Target, a bacterial DUF2634 domain-containing protein: MTSINTFDLQLTPGELGQQQDLNRVDGRKNLAQAIVNRFYTRRGELTKLGHPSYGSRLYLLMGEPNNIRTRKLAELYIRECLEQESRIAEIKEIRFEPPSRDLDKRNVLLTTIILQPVGESTALNIQLAINL

Starting design, a 71-residue minibinder: QEELKELLDLLKKFVNSGSASILLDLAQDIKKYMPNDKQLDEIIKALKNAKDDEDYSKVKSMIKKFIEDNQ

Predicted complex (target, then binder):
Amino acid sequence: MTSINTFDLQLTPGELGQQQDLNRVDGRKNLAQAIVNRFYTRRGELTKLGHPSYGSRLYLLMGEPNNIRTRKLAELYIRECLEQESRIAEIKEIRFEPPSRDLDKRNVLLTTIILQPVGESTALNIQLAINL
Amino acid sequence: QEELKELLDLLKKFVNSGSASILLDLAQDIKKYMPNDKQLDEIIKALKNAKDDEDYSKVKSMIKKFIEDNQ
Repeated sequence: MTSINTFDLQLTPGELGQQQDLNRVDGRKNLAQAIVNRFYTRRGELTKLGHPSYGSRLYLLMGEPNNIRTRKLAELYIRECLEQESRIAEIKEIRFEPPSRDLDKRNVLLTTIILQPVGESTALNIQLAINL
Repeated sequence: QEELKELLDLLKKFVNSGSASILLDLAQDIKKYMPNDKQLDEIIKALKNAKDDEDYSKVKSMIKKFIEDNQ
């Protein structure tokens, strides 16, 4: 693998109030997992299976310092990757935490993605860590 | 400004490969540092209005000229 080691699915607080529809919750988890799978797959890796554009270029960030250029580049690679996912109507926010003072975590880009799924009123919140 | 230089470099990196939404996102970030630049205003307007490959090719040429003028 790759520069992406962790995944943490976090549903918005409103989803707890909407509950009682396990199929809706499962569908949102399925989309979130599909998005993470796209991030974990290097763009071009599936070319021999007929999917040359599937995946992300996030792996190219390995070895880069956690600075404003790297965070903007990560944002652009995330947008590039998610443009392929037809179930996303809109990316509402891509946010990065500032670099950690902890040396073990200084090279980890803690990322929050807030997006609007097609056909839903409630945003989906995805949190992941990108190892640089 | 260092941040502006980084954003212009990224615009150059994505000018040929970037989608309209990626280029627009970059252009709008650059506008925060160059709020009165008329070239940039035209680029942003063209990105918002682009509908086909010809529009897109034209706006990419505008972006390349903008990058050249601000090196």

The site centres on a target helix whose hydrophobic patch (L73, L76, Y77) lies among basic residues (R69, K72, R79) and acidic ones (E75, E80, E83). Binder helices 1 and 2 cover it with L7, L10, F14, I22 and L26. Binder E6 forms a salt bridge with target R69, binder D25 and D29 pair with K72, and binder S19 and S21 hydrogen-bond to E83.

Every structure and outcome here is computed, and none is measured. Substitutions refer to the binder, and each variant is compared with the parent, the best design so far.

## Trial 1

Per the model, D25S+K51R moves binding sharply upward. Binder D25 pairs with target K72 but sits near the like-charged E75, whereas neutral S25 hydrogen-bonds to both. Relief of that repulsion is a plausible cause, although R51, which makes no steady contact, is not tested separately. Binder S21 also switches from target E83 to R79. This variant becomes the parent.

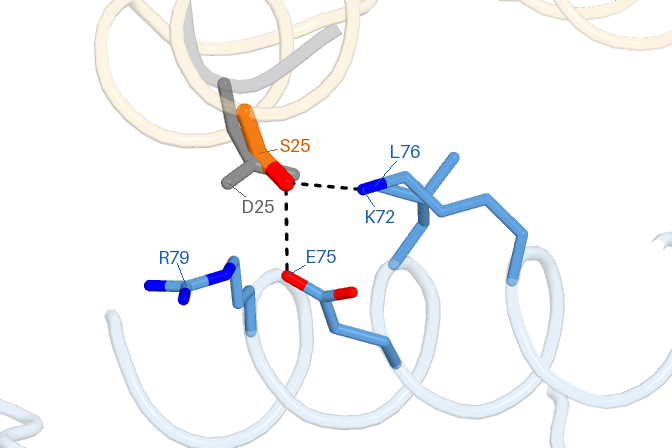
D25S near target K72, E75, L76 and R79, with the old side chain gray, the new one orange and target residues blue. Only one of the repeated predictions is pictured each time, with dashes for its possible hydrogen bonds; the description keeps to bonds found in a majority of the models.

## Trial 2

The E6K+L10Y+F14Y variant has a far looser predicted hold, and no reliable placement emerges. In the parent, E6 pairs with target R69, while L10 and F14 flank L73. Charge reversal and larger, more polar side chains could each disrupt this arrangement.

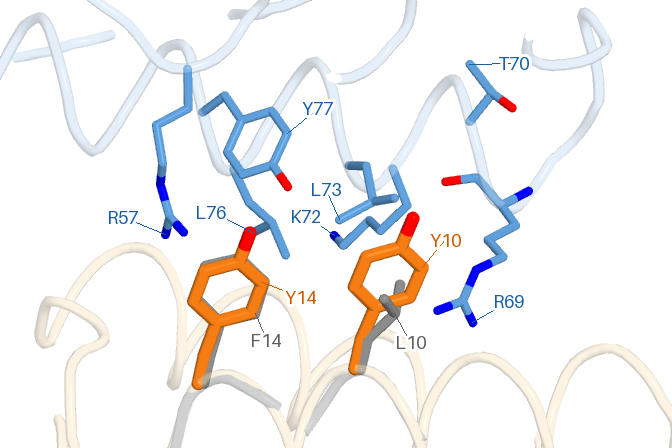
F14Y and L10Y laid onto the earlier pose, near target R69, K72, L73, L76 and Y77.

## Trial 3

With F14W+I22Y, predicted affinity falls. W14 keeps the phenylalanine's contact with target L76 but loses L73. Y22 leaves E80 to lie against K72, E75, L76 and R79, hydrogen-bonding to the K72 backbone. Binder L26 loses L76 and binder D9 loses its salt bridge to R69, suggesting that the larger rings displace useful contacts.

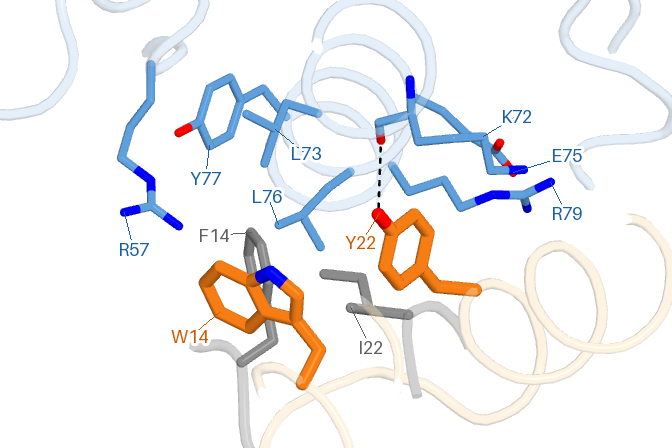
I22Y and F14W near target K72, L73, E75, L76 and R79.

## Trial 4

For F14I+I22E, the prediction is much weaker binding, with no dependable pose. Isoleucine may cover target L73 and L76 less well than phenylalanine, and E22 puts an acid where I22 rests against the acidic E80.

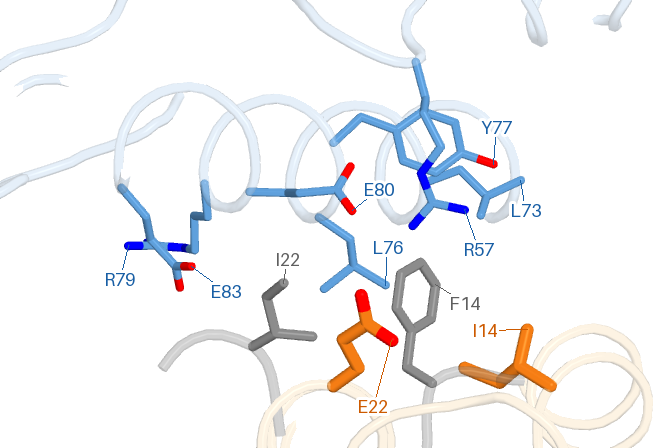
I22E and F14I near target L73, L76, R79, E80 and E83.

## Trial 5

S25Y+D29W is expected to weaken binding greatly, and the model cannot place the binder confidently. The rings replace serine's hydrogen bonds to target K72 and E75 and aspartate's salt bridge to K72. This charged surface probably suits small polar partners better.

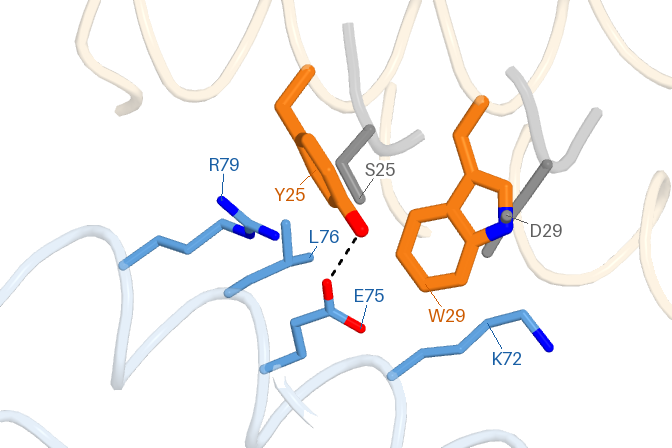
S25Y and D29W near target K72, E75, L76 and R79.

## Trial 6

Modelled binding after L10A+S21I moves steeply downward, leaving the pose uncertain. Alanine is probably too short to reproduce the packing of L10 against target R69, K72 and L73, and isoleucine lacks the hydroxyl that S21 offers R79.

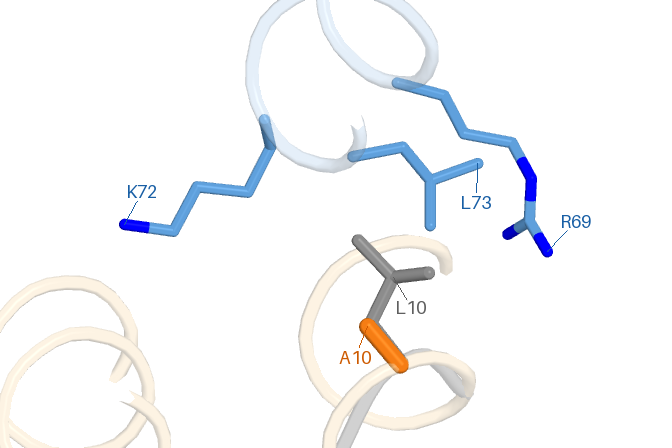
L10A laid onto the earlier pose, near target R69, K72 and L73.

## Trial 7

Against the parent, F14I+S25P gives a much looser predicted hold and no trustworthy pose. The ring covering target L73 and L76 is removed again. Proline also gives up the serine hydroxyl near K72 and E75 and may distort binder helix 2.

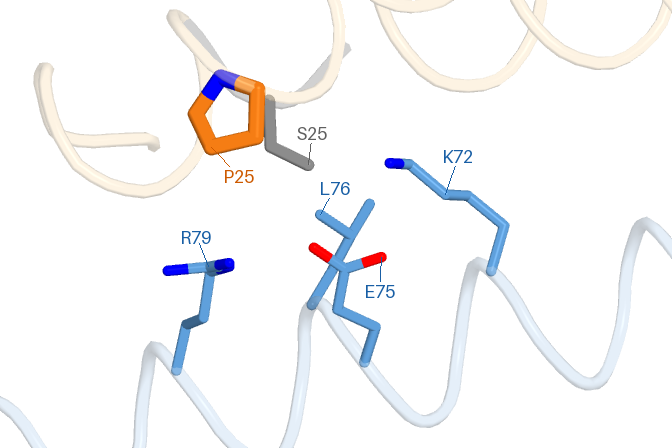
S25P laid onto the earlier pose, near target K72, E75, L76 and R79.

## Trial 8

With E6R+D29E, computed affinity drops sharply and the placement is unresolved. Arginine sets a positive charge against target R69. E29 keeps the charge that pairs with K72 but lengthens the side chain, and its own effect cannot be separated.

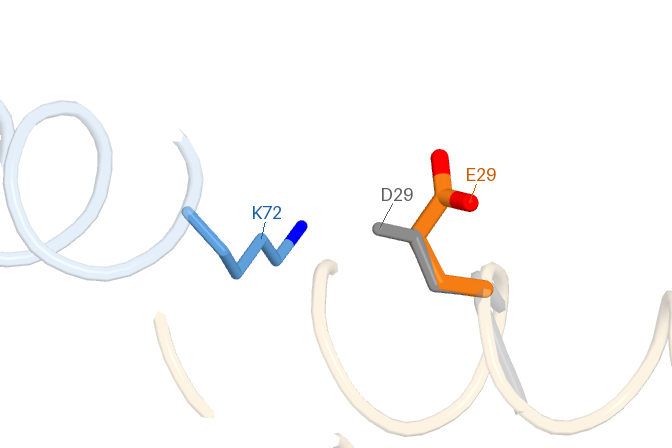
D29E laid onto the earlier pose, near target K72.

## Trial 9

The prediction for F14A+S21A is a large loss of binding, without a credible pose. The truncations remove the ring that meets target L73 and L76 and the hydroxyl that meets R79, and either could matter.

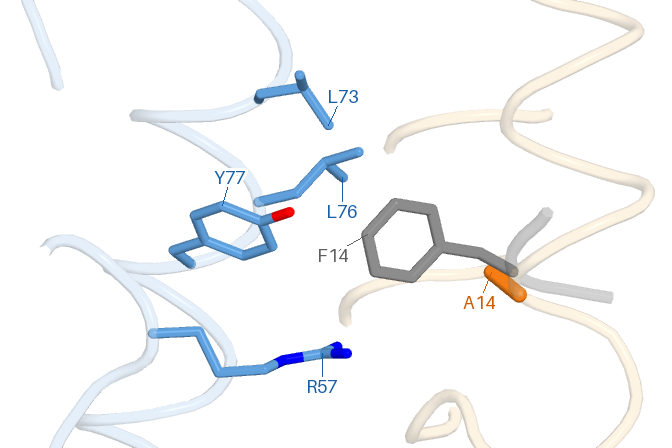
F14A near target R57, L73, L76 and Y77.

## Trial 10

E6P+L10V+F14L is expected to weaken binding. P6 touches target I68 and R69 but cannot form the salt bridge. V10 keeps the partners of L10, while L14 retains L73 and trades L76 for Y77. Binder D9, S19 and S21 also lose their bonds to R69, E83 and R79, respectively, so the cost may be largely polar.

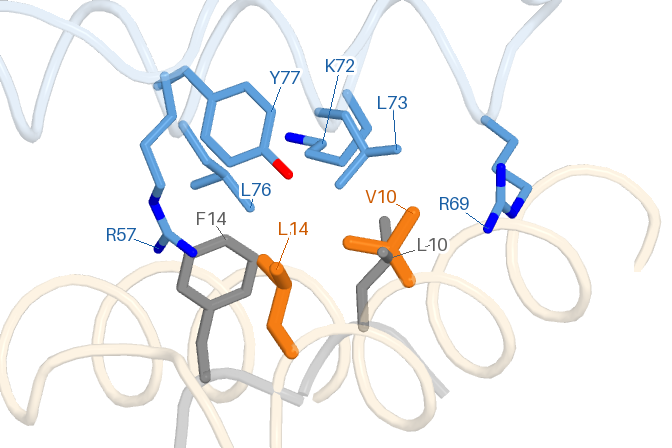
L10V and F14L near target R69, K72, L73, L76 and Y77.

## Trial 11

In the model, E6M moves binding downward. Methionine still lies against target R69, but the salt bridge is gone, and binder S25 loses its hydrogen bond to E75. This lone substitution suggests that position 6 needs charge as well as packing.

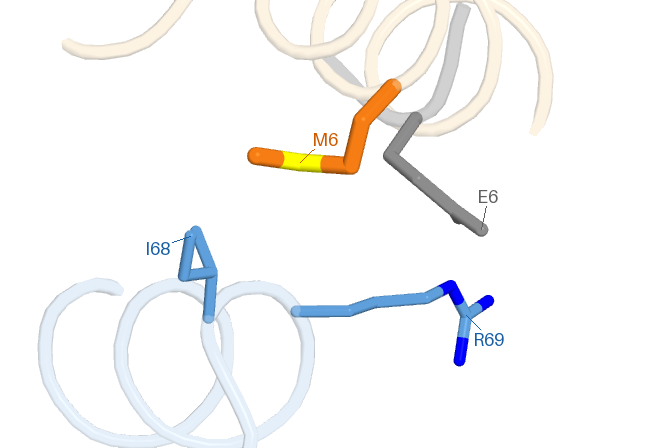
E6M near target I68 and R69.

## Trial 12

The G18K variant's predicted hold is firmer than the parent's. Neither glycine nor lysine at this loop position touches the target steadily, so the contacts do not explain the gain. G18K is carried forward.

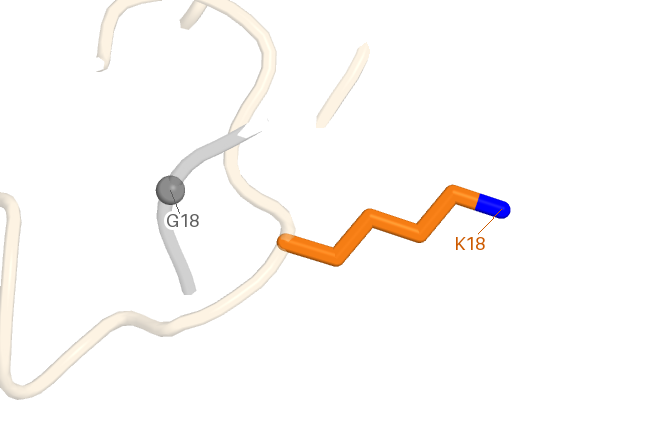
G18K, with the old binder laid onto the new pose and no target residue close enough to draw.

## Trial 13

With D29S, predicted affinity falls steeply. Serine hydrogen-bonds to target K72 in place of the salt bridge. Like D25, binder D29 sits near target E75, yet here removing the charge is costly. With position 25 already neutral, K72 may depend on this remaining acid.

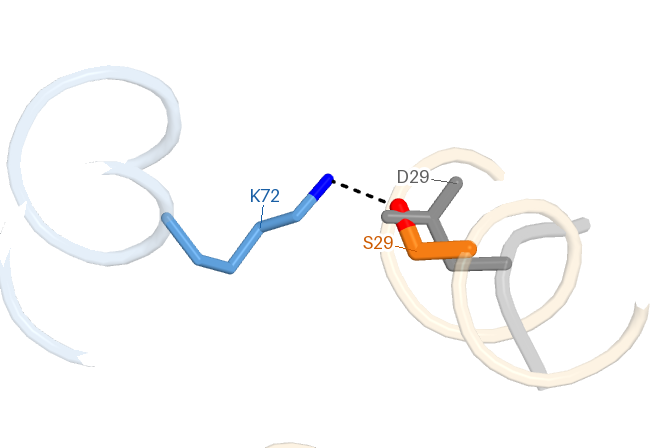
D29S near target K72.

## Trial 14

For E6K+K13A, the model indicates far weaker binding. K6 no longer contacts target R69 steadily, consistent with repulsion, and binder L10 loses R69 too. K13 only grazes target L73 and Y77, and A13 makes no steady contact. Given the E6M result, charge reversal is the likelier cause.

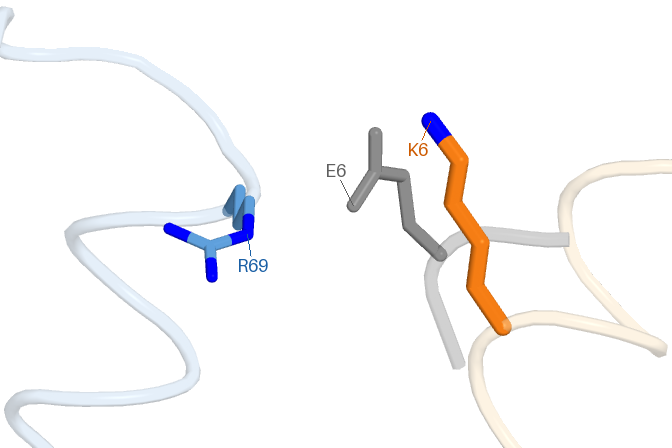
E6K near target R69.

## Trial 15

L7A+D9N+S19D is expected to weaken binding severely, and no convincing pose is found. A7 shortens a side chain resting on target K72, and N9 removes a charge paired with R69. D19 places an acid beside E83, to which S19 hydrogen-bonds. Any of these could contribute.

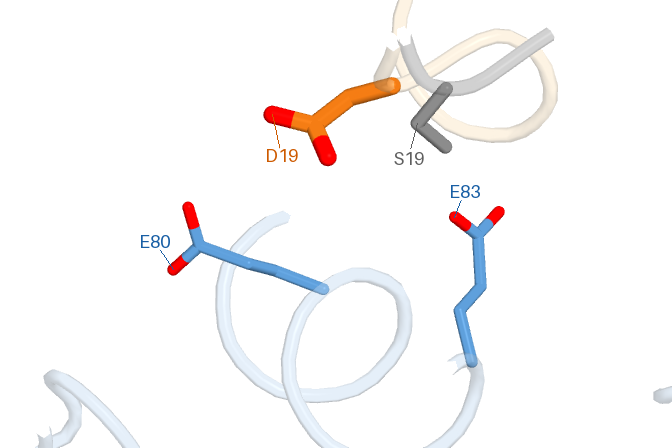
S19D laid onto the earlier pose, near target E80 and E83.

## Trial 16

After Q1S+L40I+K60H, modelled binding moves upward. These positions, at the N terminus and in binder helices 3 and 4, make no steady target contact before or after, leaving the gain unexplained. The variant becomes the parent.

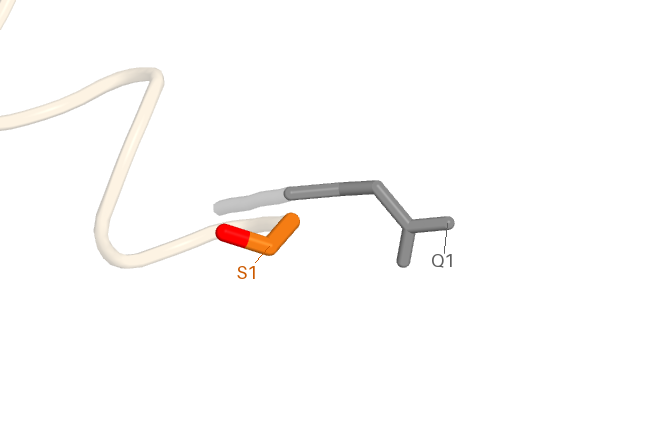
Q1S, with no target residue close enough to draw.

## Trial 17

Judged against the parent, K13M+S21W+I22A has a firmer predicted hold. Where S21 hydrogen-bonds to target R79, W21 packs against L82, E83 and residues I88 through I91, which run from a loop into a strand. The backbones of W21 and binder A20 hydrogen-bond to E83.

A22 gives up the packing of I22 on target E80, which binder S19 now meets, and M13 only brushes R69, L73 and Y77. The added surface under the tryptophan is the likeliest benefit, perhaps accommodated by the smaller A22, but no substitution is isolated. All three are kept.

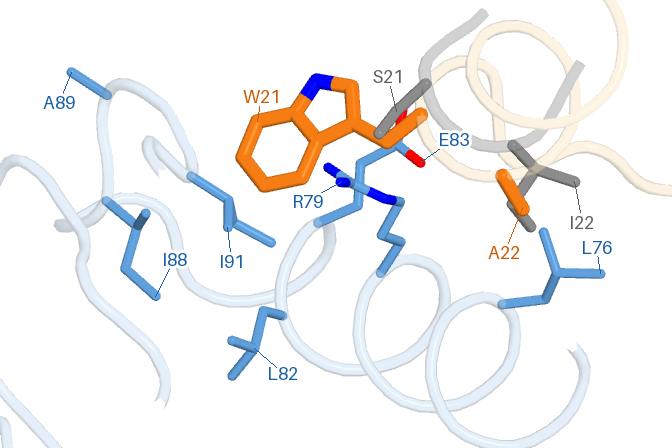
S21W and I22A near target R79, L82, E83, I88, A89 and I91.

## Final design

The best design overall comes from trial 17 and carries Q1S+K13M+G18K+S21W+I22A+D25S+L40I+K51R+K60H. Its interface is modelled with confidence, and its predicted binding is far better than that of the starting design.

Final sequence: SEELKELLDLLKMFVNSKSAWALLSLAQDIKKYMPNDKQIDEIIKALKNARDDEDYSKVHSMIKKFIEDNQ

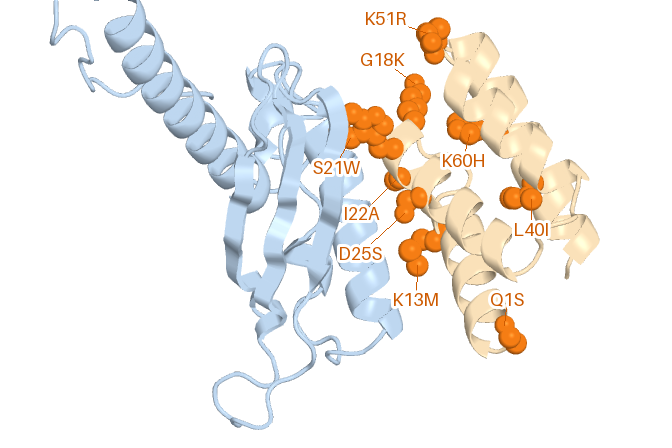
The final complex, with the target pale blue, the binder pale orange and side chains that differ from the start as orange spheres.

## What the target wants

The predictions favor a hydrophobic centre with charge-matched edges. Binder L10, F14 and L26 cover the target patch of L73, L76 and Y77. Every variant replacing L10 or F14 fares worse, although always with accompanying substitutions. The clearest preferences, each supported by a lone substitution, are for acids at binder positions 6 and 29, facing target R69 and K72.

The model also favors a small neutral hydroxyl at binder position 25, between target K72 and E75, and retains S19 and the backbone of residues 20 and 21 as partners for E83. Tryptophan at 21, alongside alanine at 22, extends the interface to target L82 and I88 through I91.

The predictions argue against neutralizing position 6 or 29. More tentatively, they disfavor positive charge facing R69, acids facing E80 or E83, proline in the interface helices, and bulky rings at positions 22, 25 and 29.